# Side-chain replacements in an antibody Fv against a DUF3791 protein

The site on this DUF3791 domain-containing protein from Bacteroidales posed a mixed chemical problem. Its helices presented aromatic and aliphatic side chains among charged ones, beside a short polar loop. A binder had to cover the nonpolar surface without leaving buried polar groups unpaired.

Target sequence: MNKEQQDKAMFVSFCIEQYAKAKNMATEDVVNLFEQYGIAEHFCEFYDVLHTQGGQWLVEEIDKMINERRK

Starting Fv: VH: QVQLVQSGAEVKKPGASVKVSCKASGYTITDFAINWMRQAPGQGLEWMGWIFAYYDSIKYADKFQGRVTFTLDTSISTAYMELSRLRSDDTAVYYCARGSDSLPALDYWGQGTLVTVSS VL: DVVMTQSPLSLPVTLGQPASISCRSSQSLDSPLERQLFHWYLQKPGQSPQLLIYKVSDRASGVPDRFSGSGSGTDFTLKISRVEAEDVGVYYCMQLAGSSYTFGQGTKLEIK

This is the structural model for those sequences.
């Protein structure tokens, strides 16, 4: 796994931890939620602009994405 | 309270190097990228790059690649910007800045450090 | 690299009158995410820049409602409905794209 792949995985783990803390959820449940709505893939795609942003803002963006994808 | 305090003004000759410090307080310096900008007299802001220790990652703007180095000393919560092979057009105020936790913007700025390069 | 072009570069305004500052990006901000990464800063004389408007149109804390931002695509505008003496300074648009921040050249607002 190269540096870029490692950094993206680390960022996704950061997002999972931030969301779990903000929502008082178990990490396993957040992983399943992110998998269900394709959150990890999105955050990897936009890693360059997202990884420097604060955790509180990222949690709010994850909420918006999940709400939009619940059809 | 988040605060960024920079080192004092510097006078340098062409060809020298300068190292500006940015001491962070009120948060853990490794948790956010530290961005560096400069502003020549009477001119606009110019982004130089960032250092983000959480990802062991540094980005230099293309214009400065090869002349600038960002470092971090976590034991004293201080970021450094070193610019080498100084020219007279490197005369500027240099700023460090950090993003917000809740806003996608640079919300905390140091007070600036004037670097004057003259013969 | 993204280039941000402001106009005008110098803006003398009569106290109490409206002011408008334009910023054009060399790349179109077509998605909601891209627009969330576009901001305006004000640098008052002798001070560091301070956040004024974020995400195109949202006022930062403590910013009066006479300031408003708008725009999409390549064209963005900052408006001041009634200029006051405390509004003097240099206004910058700024964008984060591809890990890089880009500033406009700045617009110097002065009371004439």
């Amino acid at each position: 796994m190269n540096k870029e792949q490692q950094d993206k995985a680390m960022f996704v783990s950061f997002c999972i931890e931030q969301y779990a803390k903000a929502k008082n959820m178990a990490t396993e449940d957040v992983v399943n939620l992110f998998e269900q709505y394709g959150i990890a893939e999105h955050f990897c795609e936009f890693y360059d602009v997202l990884h420097t942003q604060g955790g509180q803002w990222l949690v709010e963006e994850i909420d918006k994405m999940i709400n939009e994808r619940r059809k | 309270q988040v605060q960024l305090v920079q080192s004092g003004a510097e006078v340098k000759k062409p060809g020298a190097s300068v190292k500006v410090s940015c001491k962070a307080s009120g948060y853990t310096i490794t948790d956010f990228a530290i961005n560096w900008m400069r502003q020549a007299p009477g001119q606009g802001l110019e982004w130089m790059g960032w250092i983000f220790a959480y990802y062991d990652s540094i980005k230099y703007a293309d214009k400065f690649q090869g002349r600038v180095t960002f470092t971090l000393d976590t034991s004293i919560s201080t970021a450094y910007m070193e610019l080498s092979r100084l020219r007279s057009d490197d005369t500027a105020v240099y700023y460090c800045a950090r993003g917000s936790d809740s806003l996608p913007a640079l919300d905390y700025w140091g007070q600036g450090t004037l670097v004057t390069v003259s013969s | 690299d993204v280039v941000m072009t402001q106009s005008p570069l110098s803006l003398p305004v009569t106290l109490g009158q409206p002011a408008s500052i334009s910023c054009r990006s060399s790349q179109s901000l077509d998605s909601p995410l891209e627009r969330q990464l576009f901001h305006w800063y004000l640098q008052k004389p002798g001070q560091s820049p301070q956040l004024l408007i974020y995400k195109v149109s949202d006022r930062a804390s403590g910013v009066p409602d006479r300031f408003s931002g708008s725009g999409s695509g390549t064209d963005f505008t900052l408006k001041i409905s009634r200029v006051e003496a405390e509004d003097v300074g240099v206004y910058y648009c700024m964008q984060l794209a591809g890990s890089s921040y880009t500033f406009g050249q700045g617009t110097k607002l002065e009371i004439k």

All structures and binding effects were computed from models of the complex, not measured. Each mutant was built on the incumbent, the best design up to that point, and compared with it. Binder residues are marked VH or VL, and numbering is sequential along each chain.

## VH S102P and VL L96N

The first mutant paired VH S102P with VL L96N and was predicted to hurt binding severely. In the starting design, VH Ser102 in CDR-H3 lay against target Gln56, and VL Leu96 in CDR-L3 against target Val49. The mutant could not be placed reliably. Proline may have distorted the loop, or asparagine may have suited the nonpolar valine poorly.

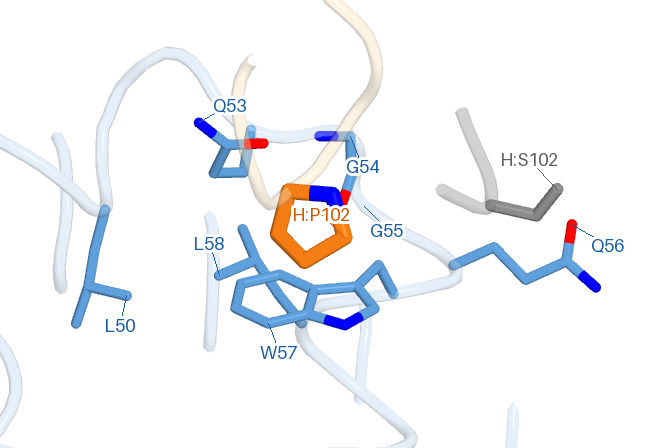
VH S102P overlaid on the incumbent's pose, with the old side chain gray, the new one orange and target residues, including Gln56 and Trp57, blue. Here and below, any dashes link polar atoms that lie close in one sampled model; the text counts only contacts that most of the models share.

## VH D101H, VL L33W and VL S99Y

Carrying VH D101H, VL L33W and VL S99Y, the modelled complex appeared far less stable than the incumbent. VH Asp101 in CDR-H3 had hydrogen-bonded to the backbone of target Gly55 and Gln56. VL Leu33 had covered target Phe46 and Leu50, while VL Ser99 grazed target Asp48 and His51. No dependable binding geometry emerged, perhaps because the larger rings crowded the interface.

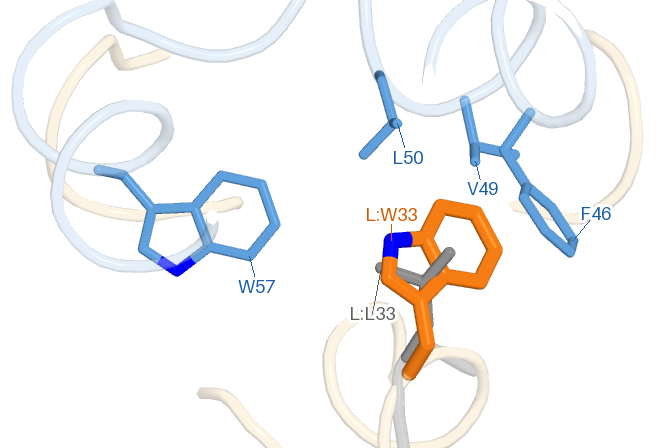
VL L33W overlaid on the incumbent's pose, near target Phe46, Val49, Leu50 and Trp57.

## VH Y54F and Y55R

Owing to VH Y54F and Y55R, the predicted complex weakened sharply. In CDR-H2, VH Tyr54 had rested on target Met10 and Phe14. VH Tyr55 had contacted target Met10, Phe11 and His51, with a backbone hydrogen bond to target Lys3. The mutant's placement was uncertain, but a charged arginine plausibly mismatched this largely nonpolar patch.

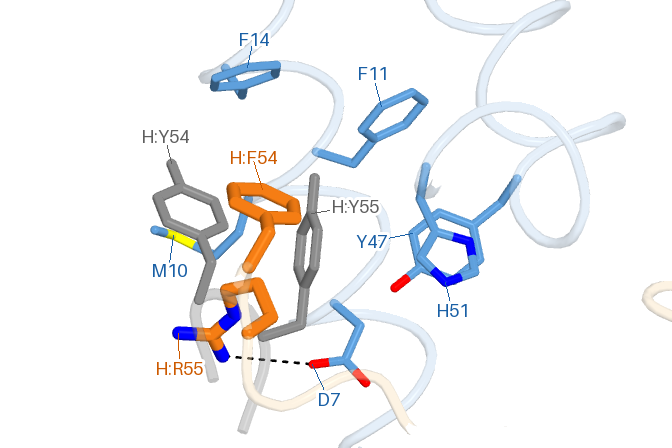
VH Y54F and Y55R beside target Met10, Phe11, Phe14 and His51.

## VH Y55G

The computed effect of VH Y55G on binding was strongly unfavorable. Glycine removed the ring that had met target Met10, Phe11 and His51, and no convincing complex formed. Lost packing, possibly with added loop flexibility, was the likely cause.

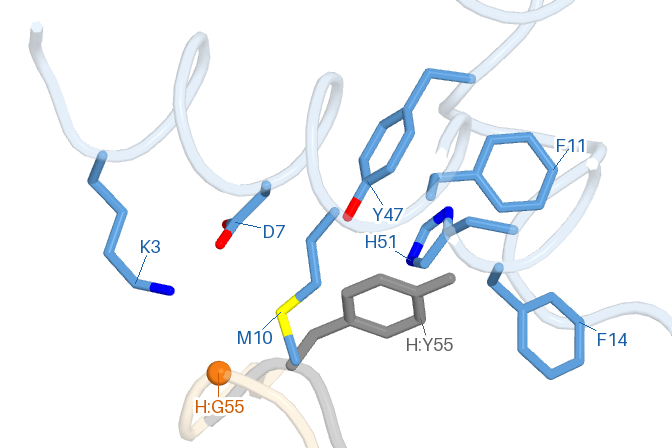
VH Y55G superimposed on the incumbent's pose, with target Lys3, Met10, Phe11 and His51.

## VH F52Y, VH Y54F and VL D30S

Next came VH F52Y, VH Y54F and VL D30S, which were predicted to help binding and were all carried forward. VH Tyr52 kept the phenylalanine's contacts with target His51 and Thr52, while VH Phe54 held target Met10 but no longer Phe14. VL position 30 in CDR-L1 made no lasting contact in either form, although neighboring VL Ser31 now reached target Phe46.

Against this, VH Trp50 lost target His51, and VL Gln36 lost its hydrogen bonds to target Trp57 and Glu61. The contacts did not clearly explain the gain, and no single replacement could be credited.

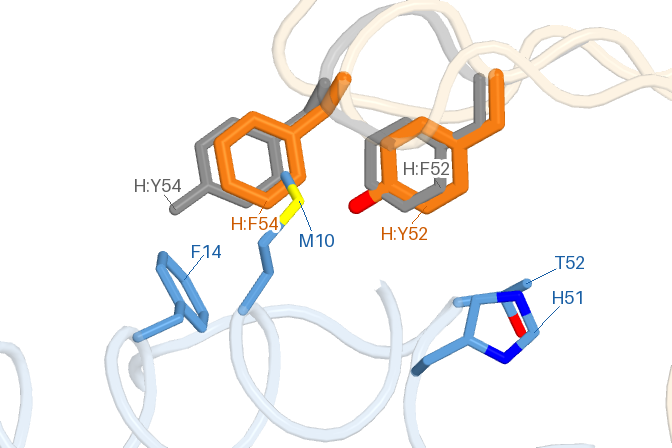
VH F52Y and Y54F with target Met10, Phe14, His51 and Thr52.

## VH W50Y, D101S and A105D

With VH W50Y, D101S and A105D, the modelled complex looked much less stable than the new incumbent. VH Trp50 had touched target Thr52, VH Asp101 had bonded to the target backbone, and VH Ala105 had just reached target Gln53. No trustworthy arrangement was found. Shorter side chains at VH positions 50 and 101, or a poorly solvated charge at 105, could have been responsible.

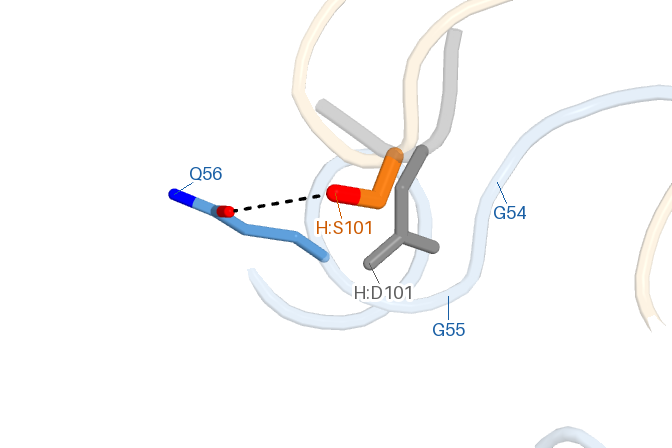
VH D101S beside target Gly54, Gly55 and Gln56.

## VH Y52F

The reversion VH Y52F greatly weakened the predicted complex. VH Tyr52 had lain against target His51 and Thr52, and without its hydroxyl the Fv had no well-defined position. The contacts did not explain this, since phenylalanine had met the same residues in the starting design. The preference for tyrosine may have depended on the replacements adopted alongside it.

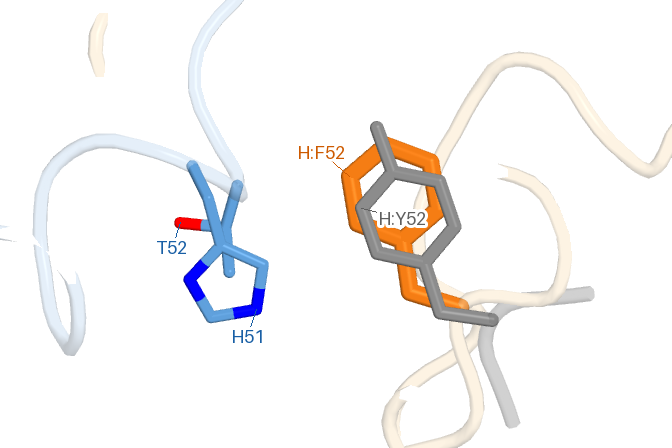
VH Y52F next to target His51 and Thr52.

## VH D101G

For VH D101G, the predicted effect on binding was highly unfavorable. Glycine deleted the carboxylate that had bonded to the backbone of target Gly55 and Gln56, and the binding mode became uncertain. Those residues began a helix, where free backbone NH groups typically welcome an anion, so the aspartate probably served as a helix cap.

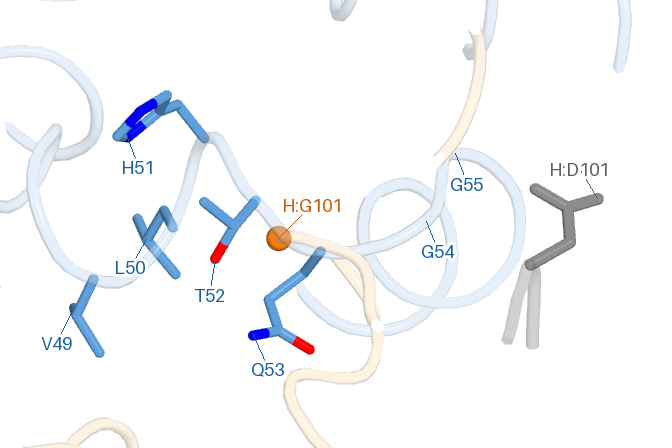
VH D101G overlaid on the incumbent's pose, with target Val49 through Gly55.

## VH Y55D

The next replacement, VH Y55D, was expected to hurt binding badly. In the incumbent, VH Tyr55 sat among target Asp7, Met10, Phe11, Tyr47 and His51. The mutant gave no reliable interface. Aspartate was probably too small and polar to cover this surface, and target Asp7 may have repelled it.

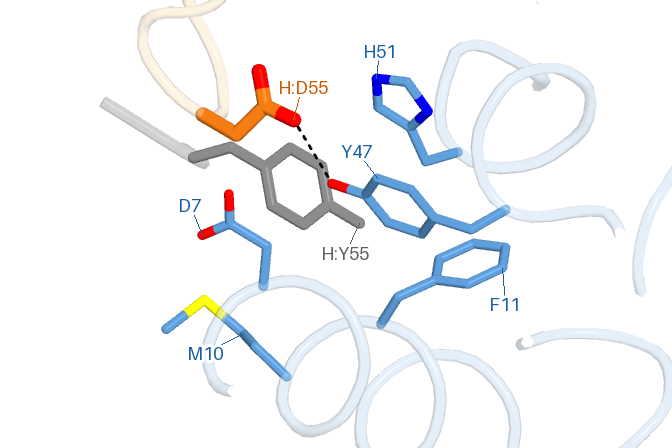
VH Y55D among target Asp7, Met10, Phe11, Tyr47 and His51.

## VH Y55R

Carrying VH Y55R alone, the computed complex appeared far less stable than the incumbent. Arginine could in principle have paired with target Asp7, yet no settled interface replaced the tyrosine's contacts. Together with glycine and aspartate, this suggested that the patch needed aromatic packing that neither charge could supply.

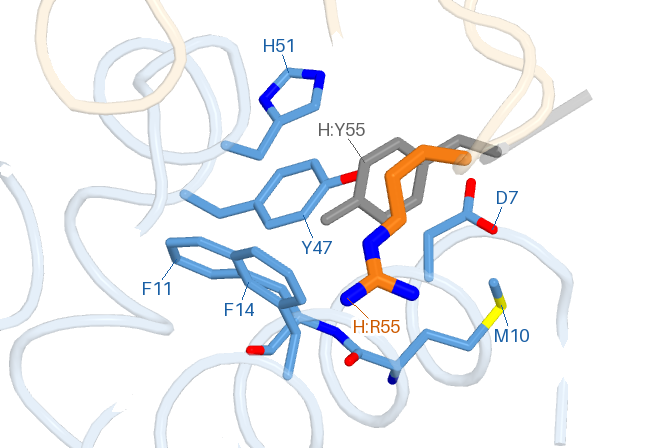
VH Y55R laid onto the incumbent's pose, near target Asp7, Met10, Phe11 and Tyr47.

## VH F32H, VH S102F and VL E34W

Owing to VH F32H, VH S102F and VL E34W, the modelled complex weakened markedly. VH Phe32 in CDR-H1 had skimmed target Gly54, VH Ser102 had met target Gln56, and VL Glu34 had leaned on target Val49. The new contacts could not be assigned, though bulky rings at the latter positions may not have fitted.

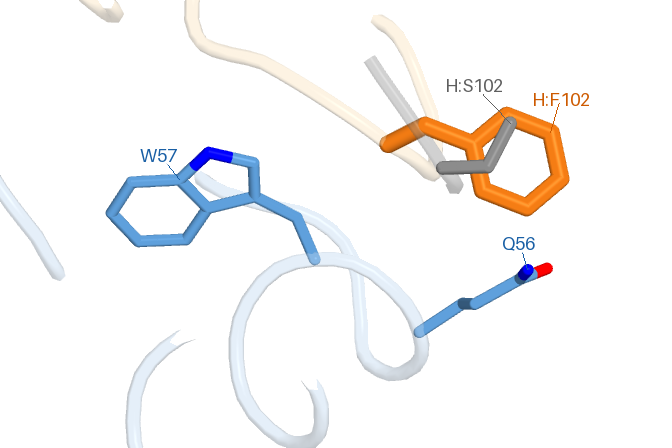
VH S102F beside target Gln56 and Trp57.

## VH S57E, VL S30D and VL A97P

The predicted effect of VH S57E, VL S30D and VL A97P was strongly unfavorable. In CDR-H2, VH Glu57 exchanged serine's marginal contact with target Lys3 for a hydrogen bond to target His51, and VL Gln36 regained its bond to target Glu61. However, VH Tyr55 lost target Asp7, and VL Ser31 lost target Phe46. Neither replaced VL position contacted the target consistently before or after, so any harm from them was presumably indirect, perhaps through loop shape.

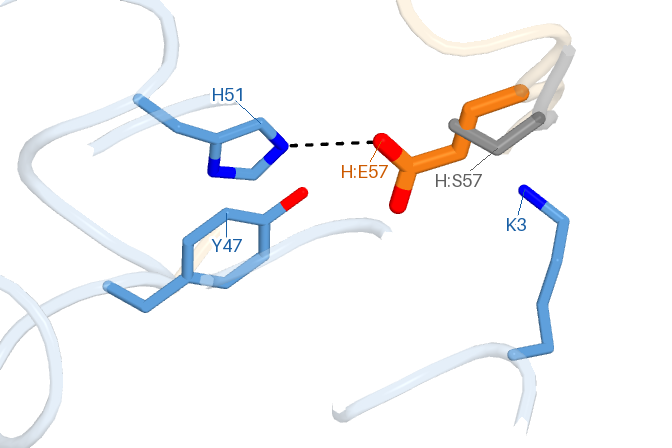
VH S57E with target Lys3, Tyr47 and His51.

## VH A33P

In CDR-H1, VH A33P was predicted to help binding, and the mutant became the incumbent. Alanine had made no persistent contact, whereas VH Pro33 settled against target Thr52. VH Trp50 also recovered its contact with target His51. The proline ring probably filled a small gap and may have stiffened the loop.

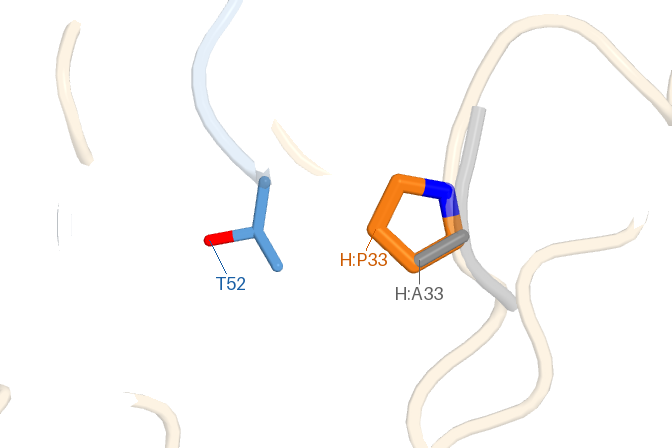
VH A33P beside target Thr52.

## VH Y52Q and VL E34Y

With VH Y52Q and VL E34Y, the modelled complex seemed much less stable than the incumbent. Glutamine removed the ring facing target His51 and Thr52, while tyrosine added bulk where VL Glu34 had met target Val49. The Fv could not be positioned with confidence. This fitted the earlier sensitivity of VH position 52, although either replacement could have contributed.

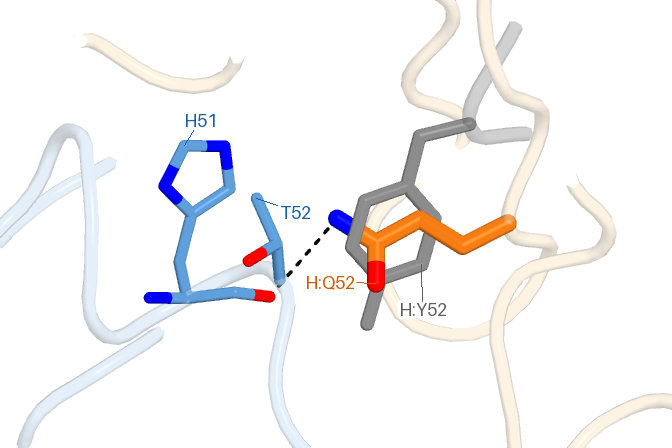
VH Y52Q next to target His51 and Thr52.

## VH Y55H, VH S102D and VL S31R

Together, VH Y55H, VH S102D and VL S31R weakened the predicted complex severely. They altered residues that had contacted the target's Met10 patch, Gln56 and Phe46, respectively, and left no credible binding geometry. Histidine, smaller than tyrosine, may have covered the patch poorly, but the new charges were also possible causes.

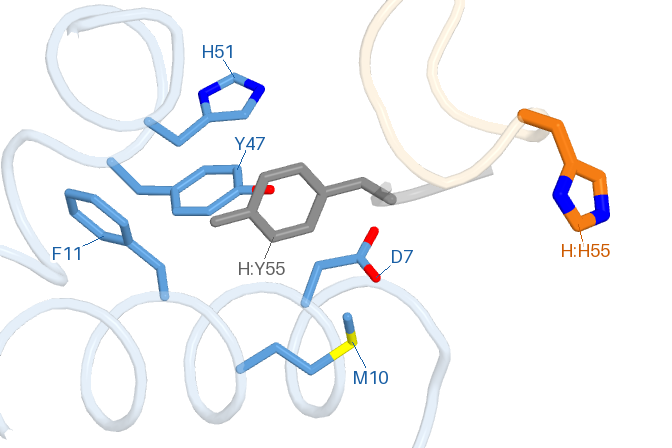
VH Y55H overlaid on the incumbent's pose, among target Asp7, Met10, Phe11, Tyr47 and His51.

## VH S57E and D107L

The computed effect of VH S57E with D107L was favorable, and both were retained. VH Glu57 again traded a glancing contact with target Lys3 for a hydrogen bond to target His51, whose imidazole can donate to a carboxylate. VH position 107 in CDR-H3 had no stable target contact as either residue. The bond was a plausible source of the gain, though an indirect contribution from leucine remained possible. The earlier setback with VH S57E thus more likely involved its VL partners.

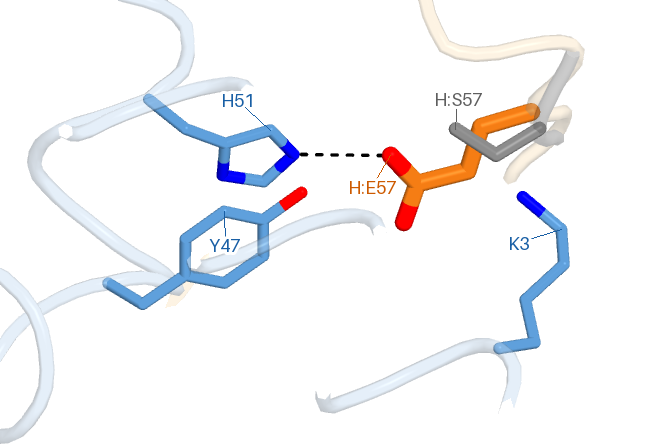
VH S57E near target Lys3, Tyr47 and His51.

## VH P104L and VL S99Q

Another pair, VH P104L and VL S99Q, was predicted to hurt binding greatly. VH Leu104 kept proline's contact with target Trp57 and added target Gln53, while VL Gln99 engaged target Asp48 more fully than serine had. Elsewhere, VH Tyr55 lost target Phe11, and VH Asp101 lost its side-chain bond to the backbone of target Gln56. The added packing apparently came at the expense of more valuable interactions.

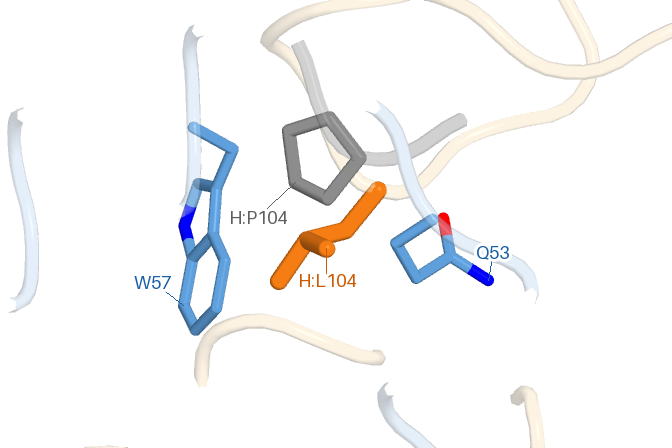
VH P104L with target Gln53 and Trp57.

## VH D101F and S102Y

Carrying VH D101F and S102Y, the modelled complex appeared far less stable than the incumbent. VH Phe101 spread over target Gly54, Gly55 and Gln56 and kept the main-chain bonds to target Gln56 and Trp57. VH Tyr102 still met target Gln56. The carboxylate's hydrogen bonds were gone, however, suggesting that packing could not substitute for the helix cap.

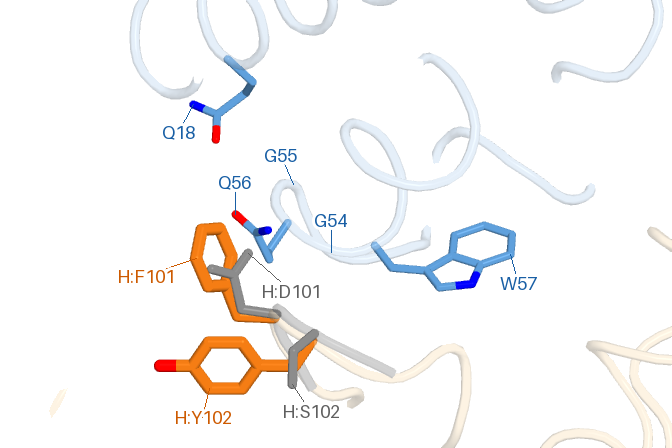
VH D101F and S102Y beside target Gly54, Gly55, Gln56 and Trp57.

## The final design and what the predictions favored

The best design combined VH A33P, F52Y, Y54F, S57E and D107L with VL D30S. It was predicted to bind far better than the start, and its interface was modelled with confidence.

Final Fv: VH: QVQLVQSGAEVKKPGASVKVSCKASGYTITDFPINWMRQAPGQGLEWMGWIYAFYDEIKYADKFQGRVTFTLDTSISTAYMELSRLRSDDTAVYYCARGSDSLPALLYWGQGTLVTVSS VL: DVVMTQSPLSLPVTLGQPASISCRSSQSLSSPLERQLFHWYLQKPGQSPQLLIYKVSDRASGVPDRFSGSGSGTDFTLKISRVEAEDVGVYYCMQLAGSSYTFGQGTKLEIK

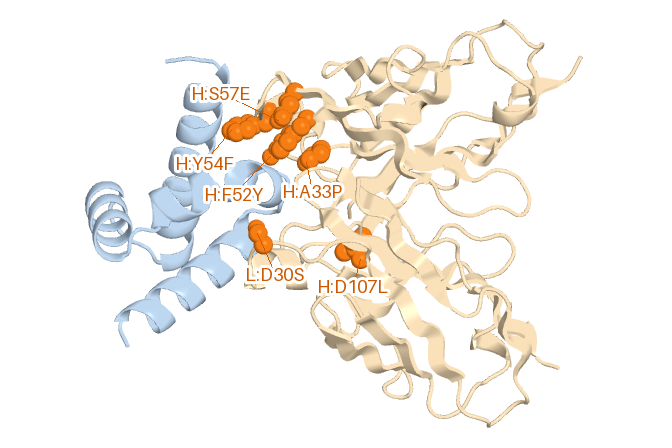
The final complex, with the target pale blue, the binder pale orange and side chains that differ from the start as orange spheres.

The predictions favored tyrosine at VH 55, covering target Met10, Phe11 and His51, and aspartate at VH 101, bonded to the backbone of target Gly55 and Gln56. Around target His51 and Thr52, they favored VH Tyr52 and the compact VH Pro33, accompanied by VH Trp50 and a hydrogen-bonding VH Glu57. VH Phe54 met target Met10, while VH Pro104 and VL Leu33, Leu37 and Leu96 gave nonpolar cover to target Val49, Leu50 and Trp57. A possible repulsion between VL Lys55 and target Lys64 remained untested.

The predictions disfavored charge or glycine at VH 55, loss of the carboxylate at VH 101 and removal of the hydroxyl from VH Tyr52. Larger residues at VH 102, VH 104, VL 33, VL 34 and VL 99 also fared poorly, although they were tested only in combinations. Overall, the models favored modest additions that left the central aromatic packing and backbone hydrogen bonds in place.